# Shaping a nanobody against the toxin RelE

The surface our nanobody covered on RelE, the toxin of a bacterial addiction module, was a stretch of beta strands with a helix and loops alongside. It offered acidic side chains, aromatic rings and exposed backbone.

Here is the target: MDWDVNFTYEGKEDLEKLSGEVRERVFNKIVWLKNNFGQIVSLPLSNEWRGFFKLRVGDWRVIYDIDNKLKEITIHRIDKRDKVYKRK

And here is the starting nanobody: QVQLVETGGGLVQPGGSLRLSCTASGFIFSRRDMNWVRQAPGKGLEWLSGIIIREDKVYYVDSVKGRFTISRDNAKNTLYLQMNSLQPDDTAVYFCARLPSSALTPGLNNGYWGQGTQVTVSS

Predicted starting complex, target first:
């Protein structure tokens, strides 16, 4: 268990804006991501978020990047997924 | 290995200007928020300014707002602080930093700091 997580300012702000129940679920999933990172296949994003990855938490997504050299996961945004996106 | 190296400090008269630079290596500079922090003689650390990714939103402590300008050049992995209208109270060691998460959001690392550059404002 050697991966670290940090937050950009916007990622932290996004987490803090969530309702208490959703915030706890999202936070717990981020901790799960950290603790299980070596066993996870990261899901890449494209277009404006090329080079970033997503973690799904119910109707929400957590956008993050990875620095393999530092073993660092950085949380950039937490936003609500578009239902049309999920049909694909 | 993360390195942050500040340059551009020195002695300046009251009302003068200086531009500080911080060259970064060992991390994905363009995807990280960056900060300037200072420490006056015999005082604690004072956060001054931050710049966040994607839209280059900038933030300042009230005491420097309007006098200091934070910026960065991702192609050169360099963070800048333009300091105008300097006063003796601005005398301090100035640090470039990646700061840890706030106490309200669980912090999972300690951040990274440069060695600092001395700024002295004196007649």
């Amino acid at each position: 268990m050697d991966w670290d997580v940090n937050f950009t300012y916007e990622g932290k702000e996004d987490l803090e804006k969530l309702s208490g129940e959703v915030r706890e679920r999202v936070f717990n999933k981020i901790v799960w991501l950290k603790n299980n990172f070596g066993q996870i296949v990261s899901l890449p994003l494209s277009n404006e978020w090329r080079g970033f990855f997503k973690l799904r938490v119910g109707d929400w997504r957590v956008i993050y990047d990875i620095d393999n050299k530092l073993k660092e996961i950085t949380i950039h945004r937490i936003d609500k997924r578009d239902k049309v996106y999920k049909r694909k | 290995q993360v390195q942050l190296v500040e340059t551009g400090g020195g002695l300046v008269q009251p009302g003068g200007s200086l531009r500080l630079s911080c060259t970064a290596s060992g991390f994905i500079f363009s995807r990280r928020d960056m900060n300037w922090v200072r420490q006056a003689p015999g005082k604690g650390l004072e956060w001054l300014s931050g710049i966040i990714i994607r839209e280059d939103k900038v933030y300042y402590v009230d005491s420097v707002k309007g006098r200091f300008t934070i910026s960065r050049d991702n192609a050169k992995n360099t963070l800048y602080l333009q300091m105008n209208s300097l006063q003796p109270d601005d005398t301090a060691v100035y640090f470039c930093a990646r700061l840890p998460s706030s106490a309200l959001t669980p912090g999972l690392n300690n951040g990274y700091w440069g060695q600092g550059t001395q700024v002295t404002v004196s007649s």

Every structure and outcome here was computed, and none was measured. Numbering runs sequentially along each chain, without an antibody scheme. Each design mutated the best nanobody so far, which we will call the parent.

## The binding loops and the acidic face

Design 1 combined F27E in CDR1 with I52M in CDR2, and it scored below the parent. The binder's Phe27 had grazed RelE's Asp67 and Leu70, while its Ile52 had rested against RelE's Tyr9 and Glu10. The variant could not be placed reliably, so repulsion between the new glutamate and RelE's Asp67 is only a guess.

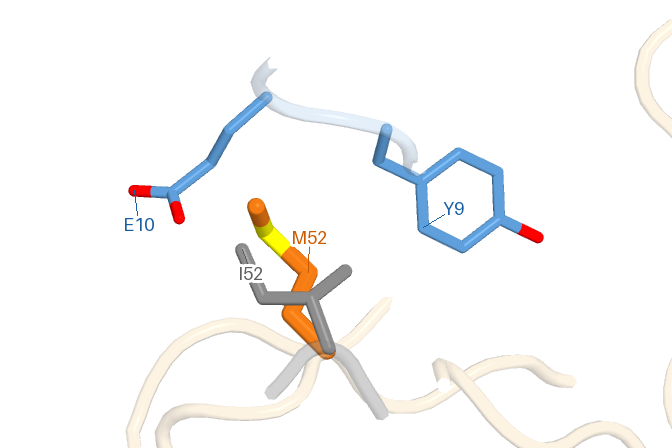
I52M is shown near RelE's Tyr9 and Glu10, with the old side chain gray, the new one orange and target residues blue. Each close-up shows one of several predicted models, with close polar atoms joined by dashes; a bond that most other predictions lack is treated as absent in the text.

With I28T and D33G, both in CDR1, computed binding went far down in design 2. The binder's Ile28 had leaned on RelE's Asp67, and its Asp33 had touched RelE's Thr8 and hydrogen-bonded to the backbone of Tyr9. No dependable complex emerged, but glycine has no side chain to keep such a hold.

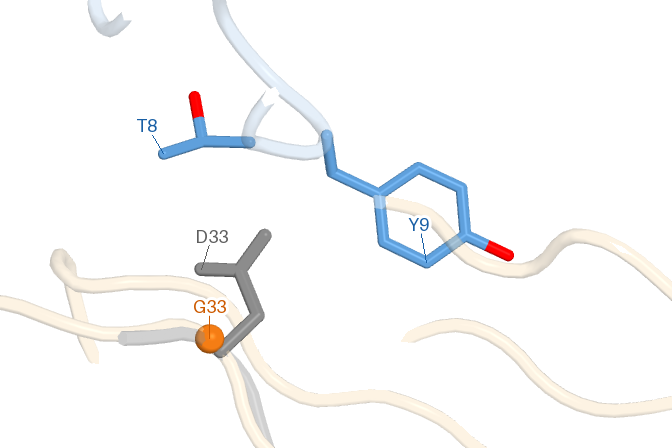
D33G is shown beside RelE's Thr8 and Tyr9.

Design 3, carrying R54L in CDR2 and S102D in CDR3, was predicted to be very harmful. The original residues had only brushed RelE's Trp49 and Lys12, respectively, and the variant's placement was uncertain. Those light contacts do not explain so large a loss.

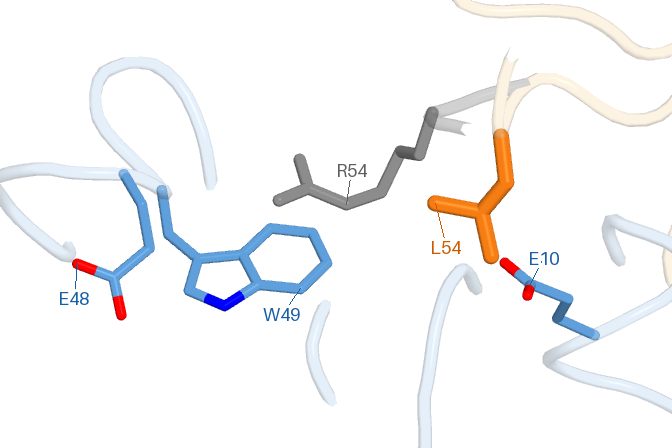
R54L is laid onto the parent's pose, near RelE's Glu10, Glu48 and Trp49.

In design 4, R32E and I52K left predicted affinity much lower. Arg32 in CDR1 had formed salt bridges with RelE's Asp65 and Glu72 and a hydrogen bond with its Thr74. There was no trustworthy new structure. A glutamate facing those acids would probably be repelled, though replacing the binder's Ile52 may also have mattered.

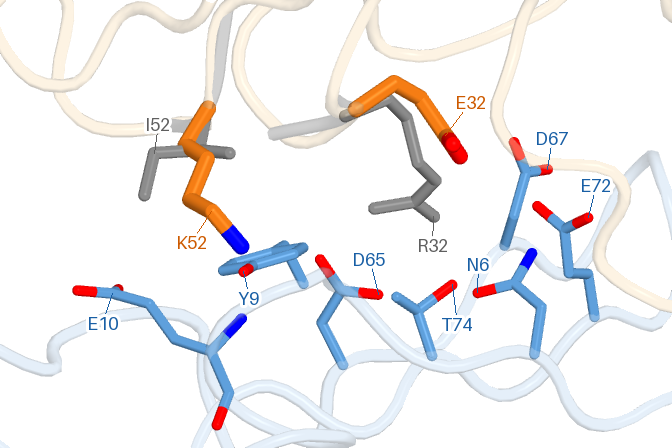
R32E and I52K are laid onto the parent's pose, with RelE's Tyr9, Glu10, Asp65, Glu72 and Thr74.

Design 5 made a single CDR3 mutation, Y112R, and scored below the parent. The tyrosine had lightly touched RelE's Leu70 and Glu72. You might expect arginine to suit that glutamate, yet the variant found no clear placement. Perhaps the ring fitted this edge better than a flexible, charged chain.

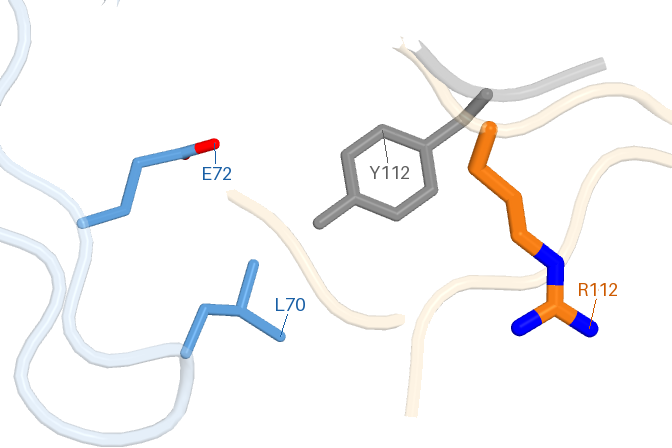
Y112R is shown with RelE's Leu70 and Glu72.

## The helix at RelE's Tyr9 and the loop at its Gly51

Design 6 paired I52N in CDR2 with A103I in CDR3, and computed binding went up sharply. The binder's Ala103 had made no lasting contact, whereas isoleucine lay against RelE's Lys12, whose long hydrocarbon stem can suit a nonpolar neighbor. The binder's Asn52 only skimmed RelE's Glu10, but its Asp33 now packed against RelE's Tyr9 and its Asn35 hydrogen-bonded to that tyrosine. These gains apparently outweighed bringing the binder's Asp56 near the like charge of RelE's Glu10. We cannot divide the credit, and both mutations were carried forward.

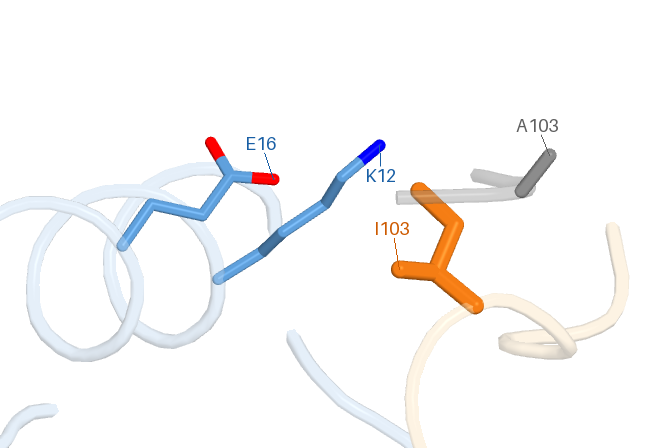
A103I is shown near RelE's Lys12 and Glu16.

R31Y and R54L put design 7 far below this new parent. Arg31 in CDR1 had nestled against RelE's Gly51 and Phe52, hydrogen-bonding to the glycine's backbone, and Arg54 in CDR2 had by now formed a salt bridge with RelE's Glu10. The new arrangement was unresolved, but shedding two positive charges beside an acidic surface was plausibly costly.

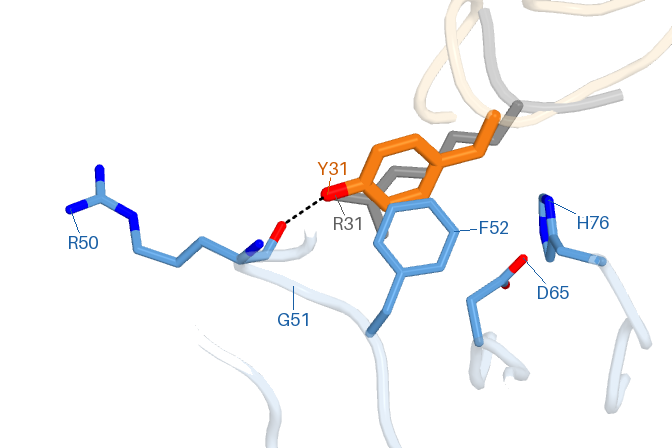
R31Y is shown with RelE's Gly51, Phe52 and Asp65.

Design 8 brought I53R and V58K into CDR2, and predicted affinity was higher. Where isoleucine had just reached RelE's His76, arginine also brushed its Trp49, Phe52 and Lys88. Binder position 58 made no steady contact before or after. The binder's Arg54 moved from near RelE's Arg77 onto its Lys88, and salt bridges from the binder's Arg54 and Lys57 to RelE's Glu10 and Glu13 disappeared. That mixed exchange does not clearly explain the gain, although added positive charge may have helped. This design became the parent.

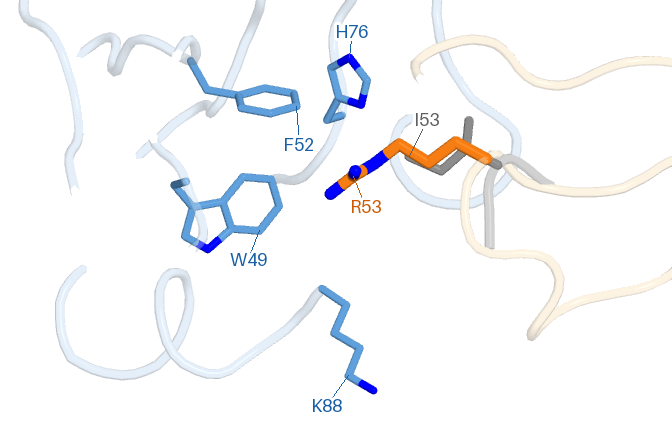
I53R is shown among RelE's Trp49, Phe52, His76 and Lys88.

## Around RelE's Asp65 and Glu10

For design 9, with R32Y and I103G, computed binding went down steeply. The binder's Tyr32 hydrogen-bonded to RelE's Asp65 and rested on its Thr74, but arginine's salt bridge was gone. The binder's Ile103, which in this parent had packed against RelE's Phe7 and Phe27, gave way to a glycine that hardly reached RelE's Tyr9. The whole nanobody shifted, and either lost charge pairing or lost packing could have been responsible.

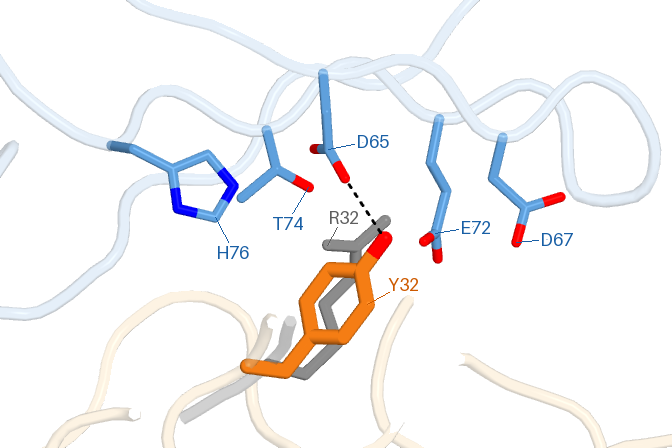
R32Y is shown near RelE's Asp65, Glu72 and Thr74.

Design 10 joined R32Y to D33G and scored far below the parent. It removed the side chains that had bridged to RelE's Asp65 and held its Thr8 and Tyr9. No convincing complex was found, which fits the loss of neighboring CDR1 anchors.

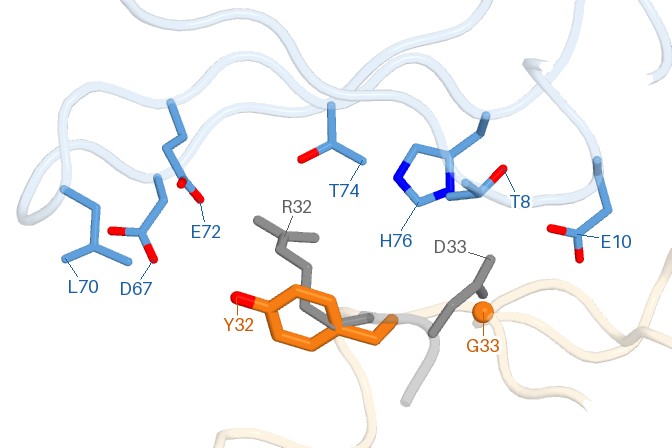
R32Y and D33G are shown with RelE's Thr8, Glu10, Glu72 and Thr74.

The CDR2 mutations of design 11, N52R and D56E, were predicted to be strongly harmful. In the parent, the binder's Asn52 had hydrogen-bonded to RelE's Glu10, with its Asp56 close to the same acid. Both replacements were longer and may have crowded this spot, though the modelled geometry was too uncertain to tell.

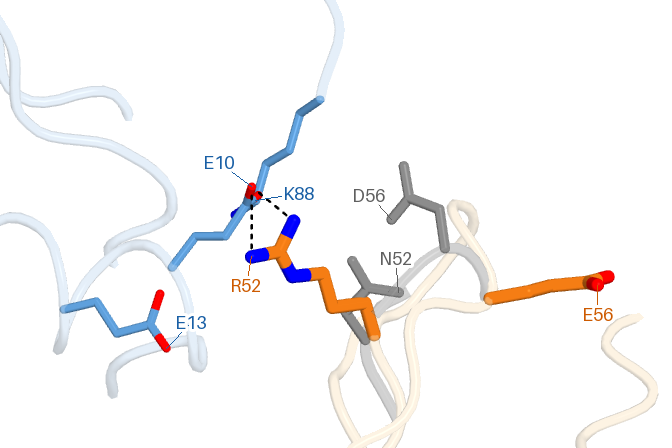
N52R and D56E are shown near RelE's Glu10, Glu13 and Lys88.

Design 12 tried R32N with D56G, and predicted affinity was far lower. Its position on RelE stayed unsettled. Removing the binder's Asp56 might have eased repulsion from RelE's Glu10, but a short, neutral asparagine could not replace the salt bridge to RelE's Asp65.

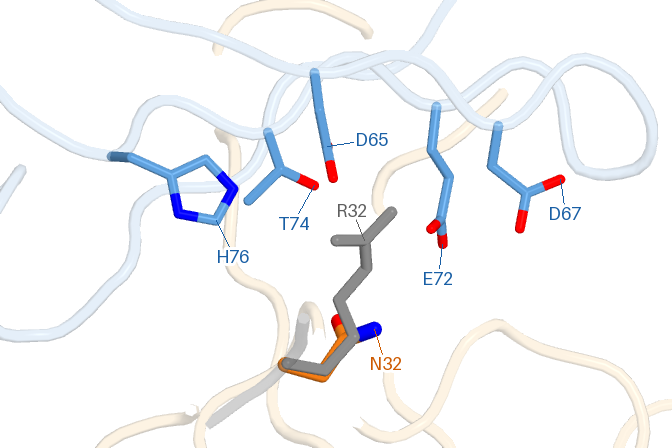
R32N is laid onto the parent's pose, near RelE's Asp65, Asp67 and Thr74.

## CDR3 and CDR1 along RelE's strands

Design 13 introduced N109Q and Y112E in CDR3 and scored about level with the parent. Binder position 109 had no regular partner either way, and Glu112 gave up only the tyrosine's faint contact with RelE's Leu70 and Glu72. So the ring was dispensable here, and the loss in design 5 may have reflected the arginine or the different parent. Neither mutation was kept.

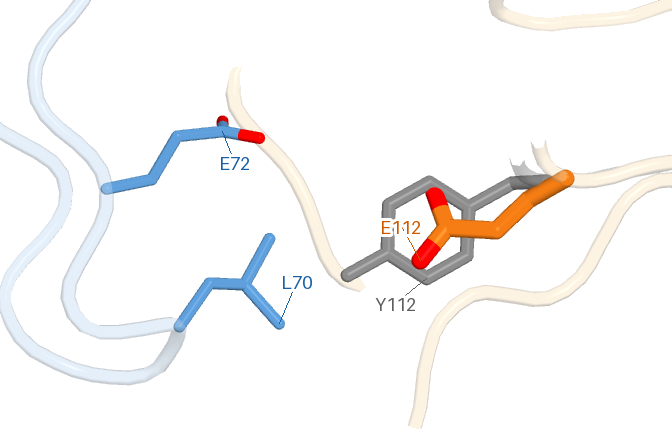
Y112E is shown with RelE's Leu70 and Glu72.

When design 14 combined R32Y with D56E, computed binding went far down. The binder lost the arginine that had paired with RelE's Asp65 and kept an acid at the position near RelE's Glu10. With no reliable structure to inspect, the missing salt bridge was again a suspect.

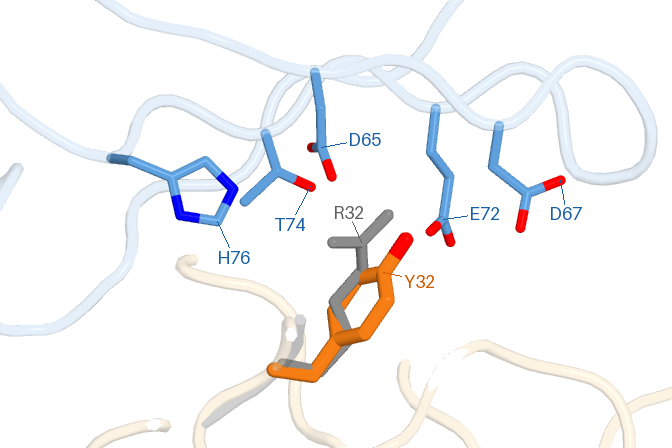
R32Y is shown beside RelE's Asp65, Asp67 and Glu72.

Design 15, with D33Y in CDR1 and S101I in CDR3, scored far below the parent. The binder's Tyr33 still touched RelE's Tyr9, but lost aspartate's hydrogen bond to that residue's backbone and its contact with RelE's Thr8. The hydrogen bond from the binder's Asn35 vanished too. Meanwhile, where serine had skimmed RelE's Val5, Asn6 and Phe7, isoleucine packed against its Phe7, Tyr9 and Lys12 and made a backbone hydrogen bond with Phe7. The lost hydrogen bonds pointed toward CDR1 as the trouble.

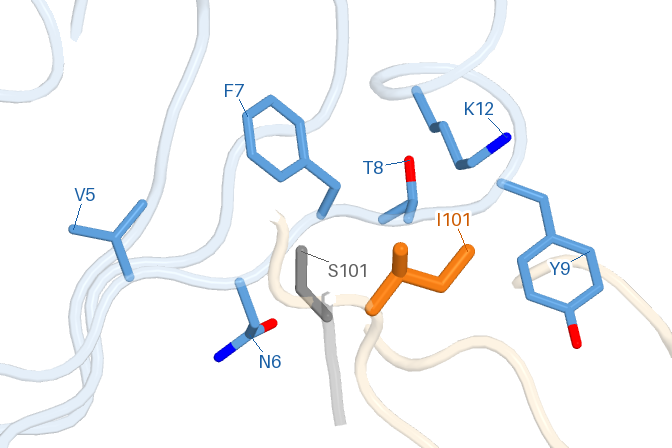
S101I is shown with RelE's Phe7, Tyr9 and Lys12.

In design 16, R31E and K58L were predicted to be very harmful. The binder's Lys58 had no steady partner, but its Arg31 had both held RelE's Gly51 and Phe52 and formed a salt bridge with RelE's Asp65. The variant could not be positioned with confidence, and reversing that charge seems the likelier cause.

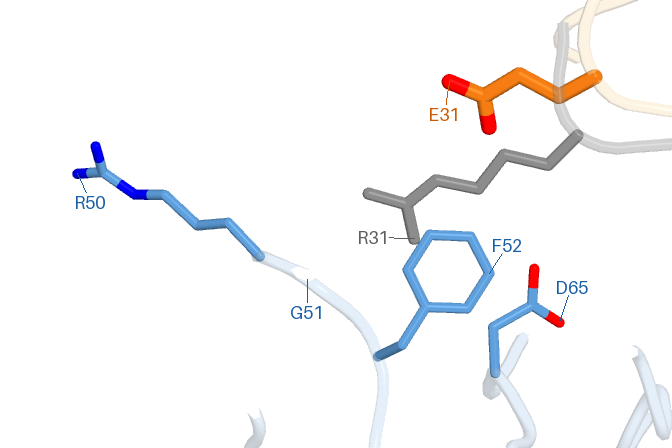
R31E is shown near RelE's Gly51, Phe52 and Asp65.

Design 17 carried L104G and L108M in CDR3, a pair predicted to be harmless but no help. The binder's Leu104 had rested on RelE's Val5 and Phe27, and glycine lost those contacts, while binder position 108 stayed out of the interface. The contacts do not tell us why that packing counted for so little. The parent was retained.

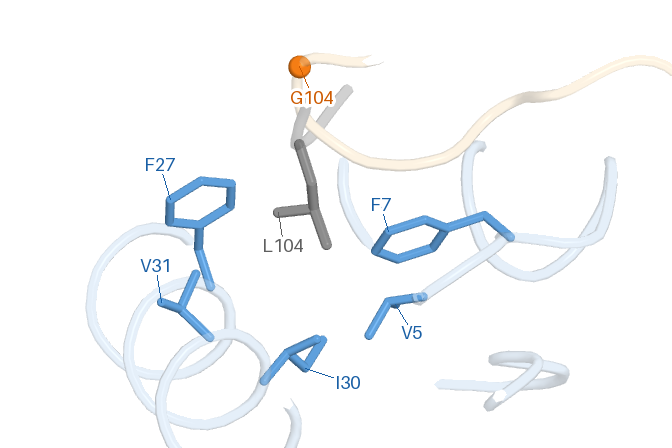
L104G is shown with RelE's Val5, Phe7, Phe27, Ile30 and Val31.

With R32K and N35L in CDR1, design 18 had much lower predicted affinity. No clear binding arrangement emerged. Lysine kept the charge facing RelE's Asp65 but lacked arginine's reach and forked hydrogen-bonding tip, and leucine could not supply asparagine's hydrogen bond to RelE's Tyr9. Either difference might account for the drop.

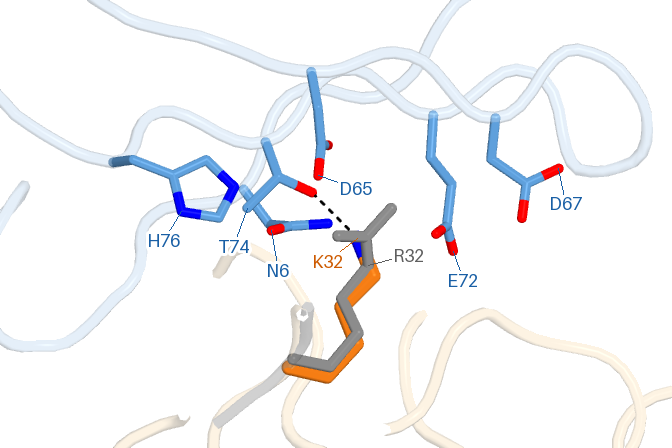
R32K is shown near RelE's Asp65, Glu72 and Thr74.

Design 19 made S101I alone, and computed binding went up. In place of serine's glancing contacts, the binder's Ile101 again paired backbone to backbone with RelE's Phe7 and packed against its Phe7, Tyr9 and Lys12. The binder's Ile28, Pro100 and Leu104 gained contacts with RelE's Asp67, Asn6 and Ile30, respectively, while its Ile103 left RelE's Phe27. The mutation was kept. Because design 15 differed from this one only by D33Y, we can now assign that earlier loss to the tyrosine substitution.

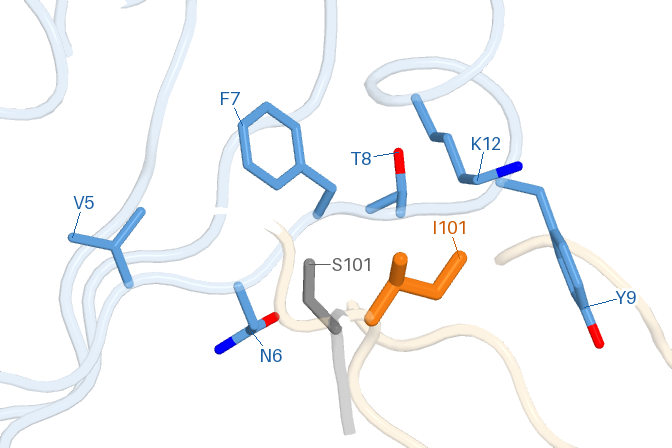
S101I is shown alongside RelE's Asn6, Phe7, Tyr9 and Lys12.

## The whole interface

Design 19 was the best overall. Carrying I52N, I53R, V58K, S101I and A103I, it scored far above the start.

Here is its sequence: QVQLVETGGGLVQPGGSLRLSCTASGFIFSRRDMNWVRQAPGKGLEWLSGINRREDKKYYVDSVKGRFTISRDNAKNTLYLQMNSLQPDDTAVYFCARLPISILTPGLNNGYWGQGTQVTVSS

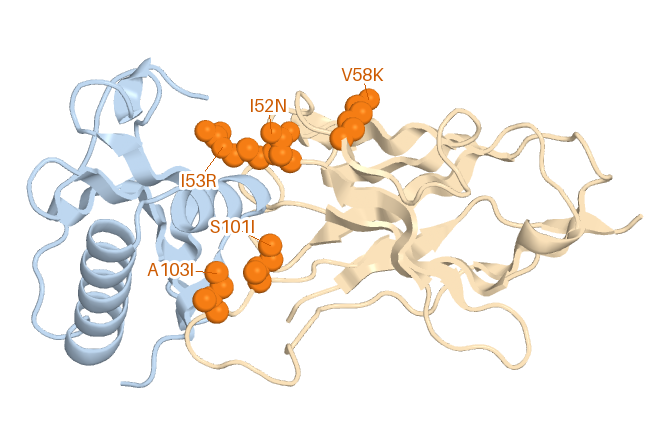
The final complex is shown with RelE pale blue, the nanobody pale orange and side chains that differ from the start as orange spheres.

So what does RelE want from a binder? The predictions favored arginines at binder positions 31 and 32, facing RelE's Asp65, with the binder's Arg98 pairing with RelE's Glu72 nearby. Every design that replaced either CDR1 arginine scored far below its parent, although each also carried a second mutation.

Around RelE's Tyr9 and Glu10, they favored compact hydrogen-bonding residues: the binder's Asp33, Asn35 and Asn52, with the firmest evidence for Asp33. In CDR3, they favored nonpolar bulk against RelE's Phe7 and Lys12, from Ile101 and probably Ile103. Binder positions 104, 108, 109 and 112 tolerated some change, though Leu104 packed more widely in the final complex and was not retested there.

The predictions argued against acidic or neutral replacements for the CDR1 arginines, against tyrosine or glycine at binder position 33 and, less certainly, against long side chains at position 52. They favored adding CDR3 packing while leaving the CDR1 salt bridges and hydrogen bonds in place.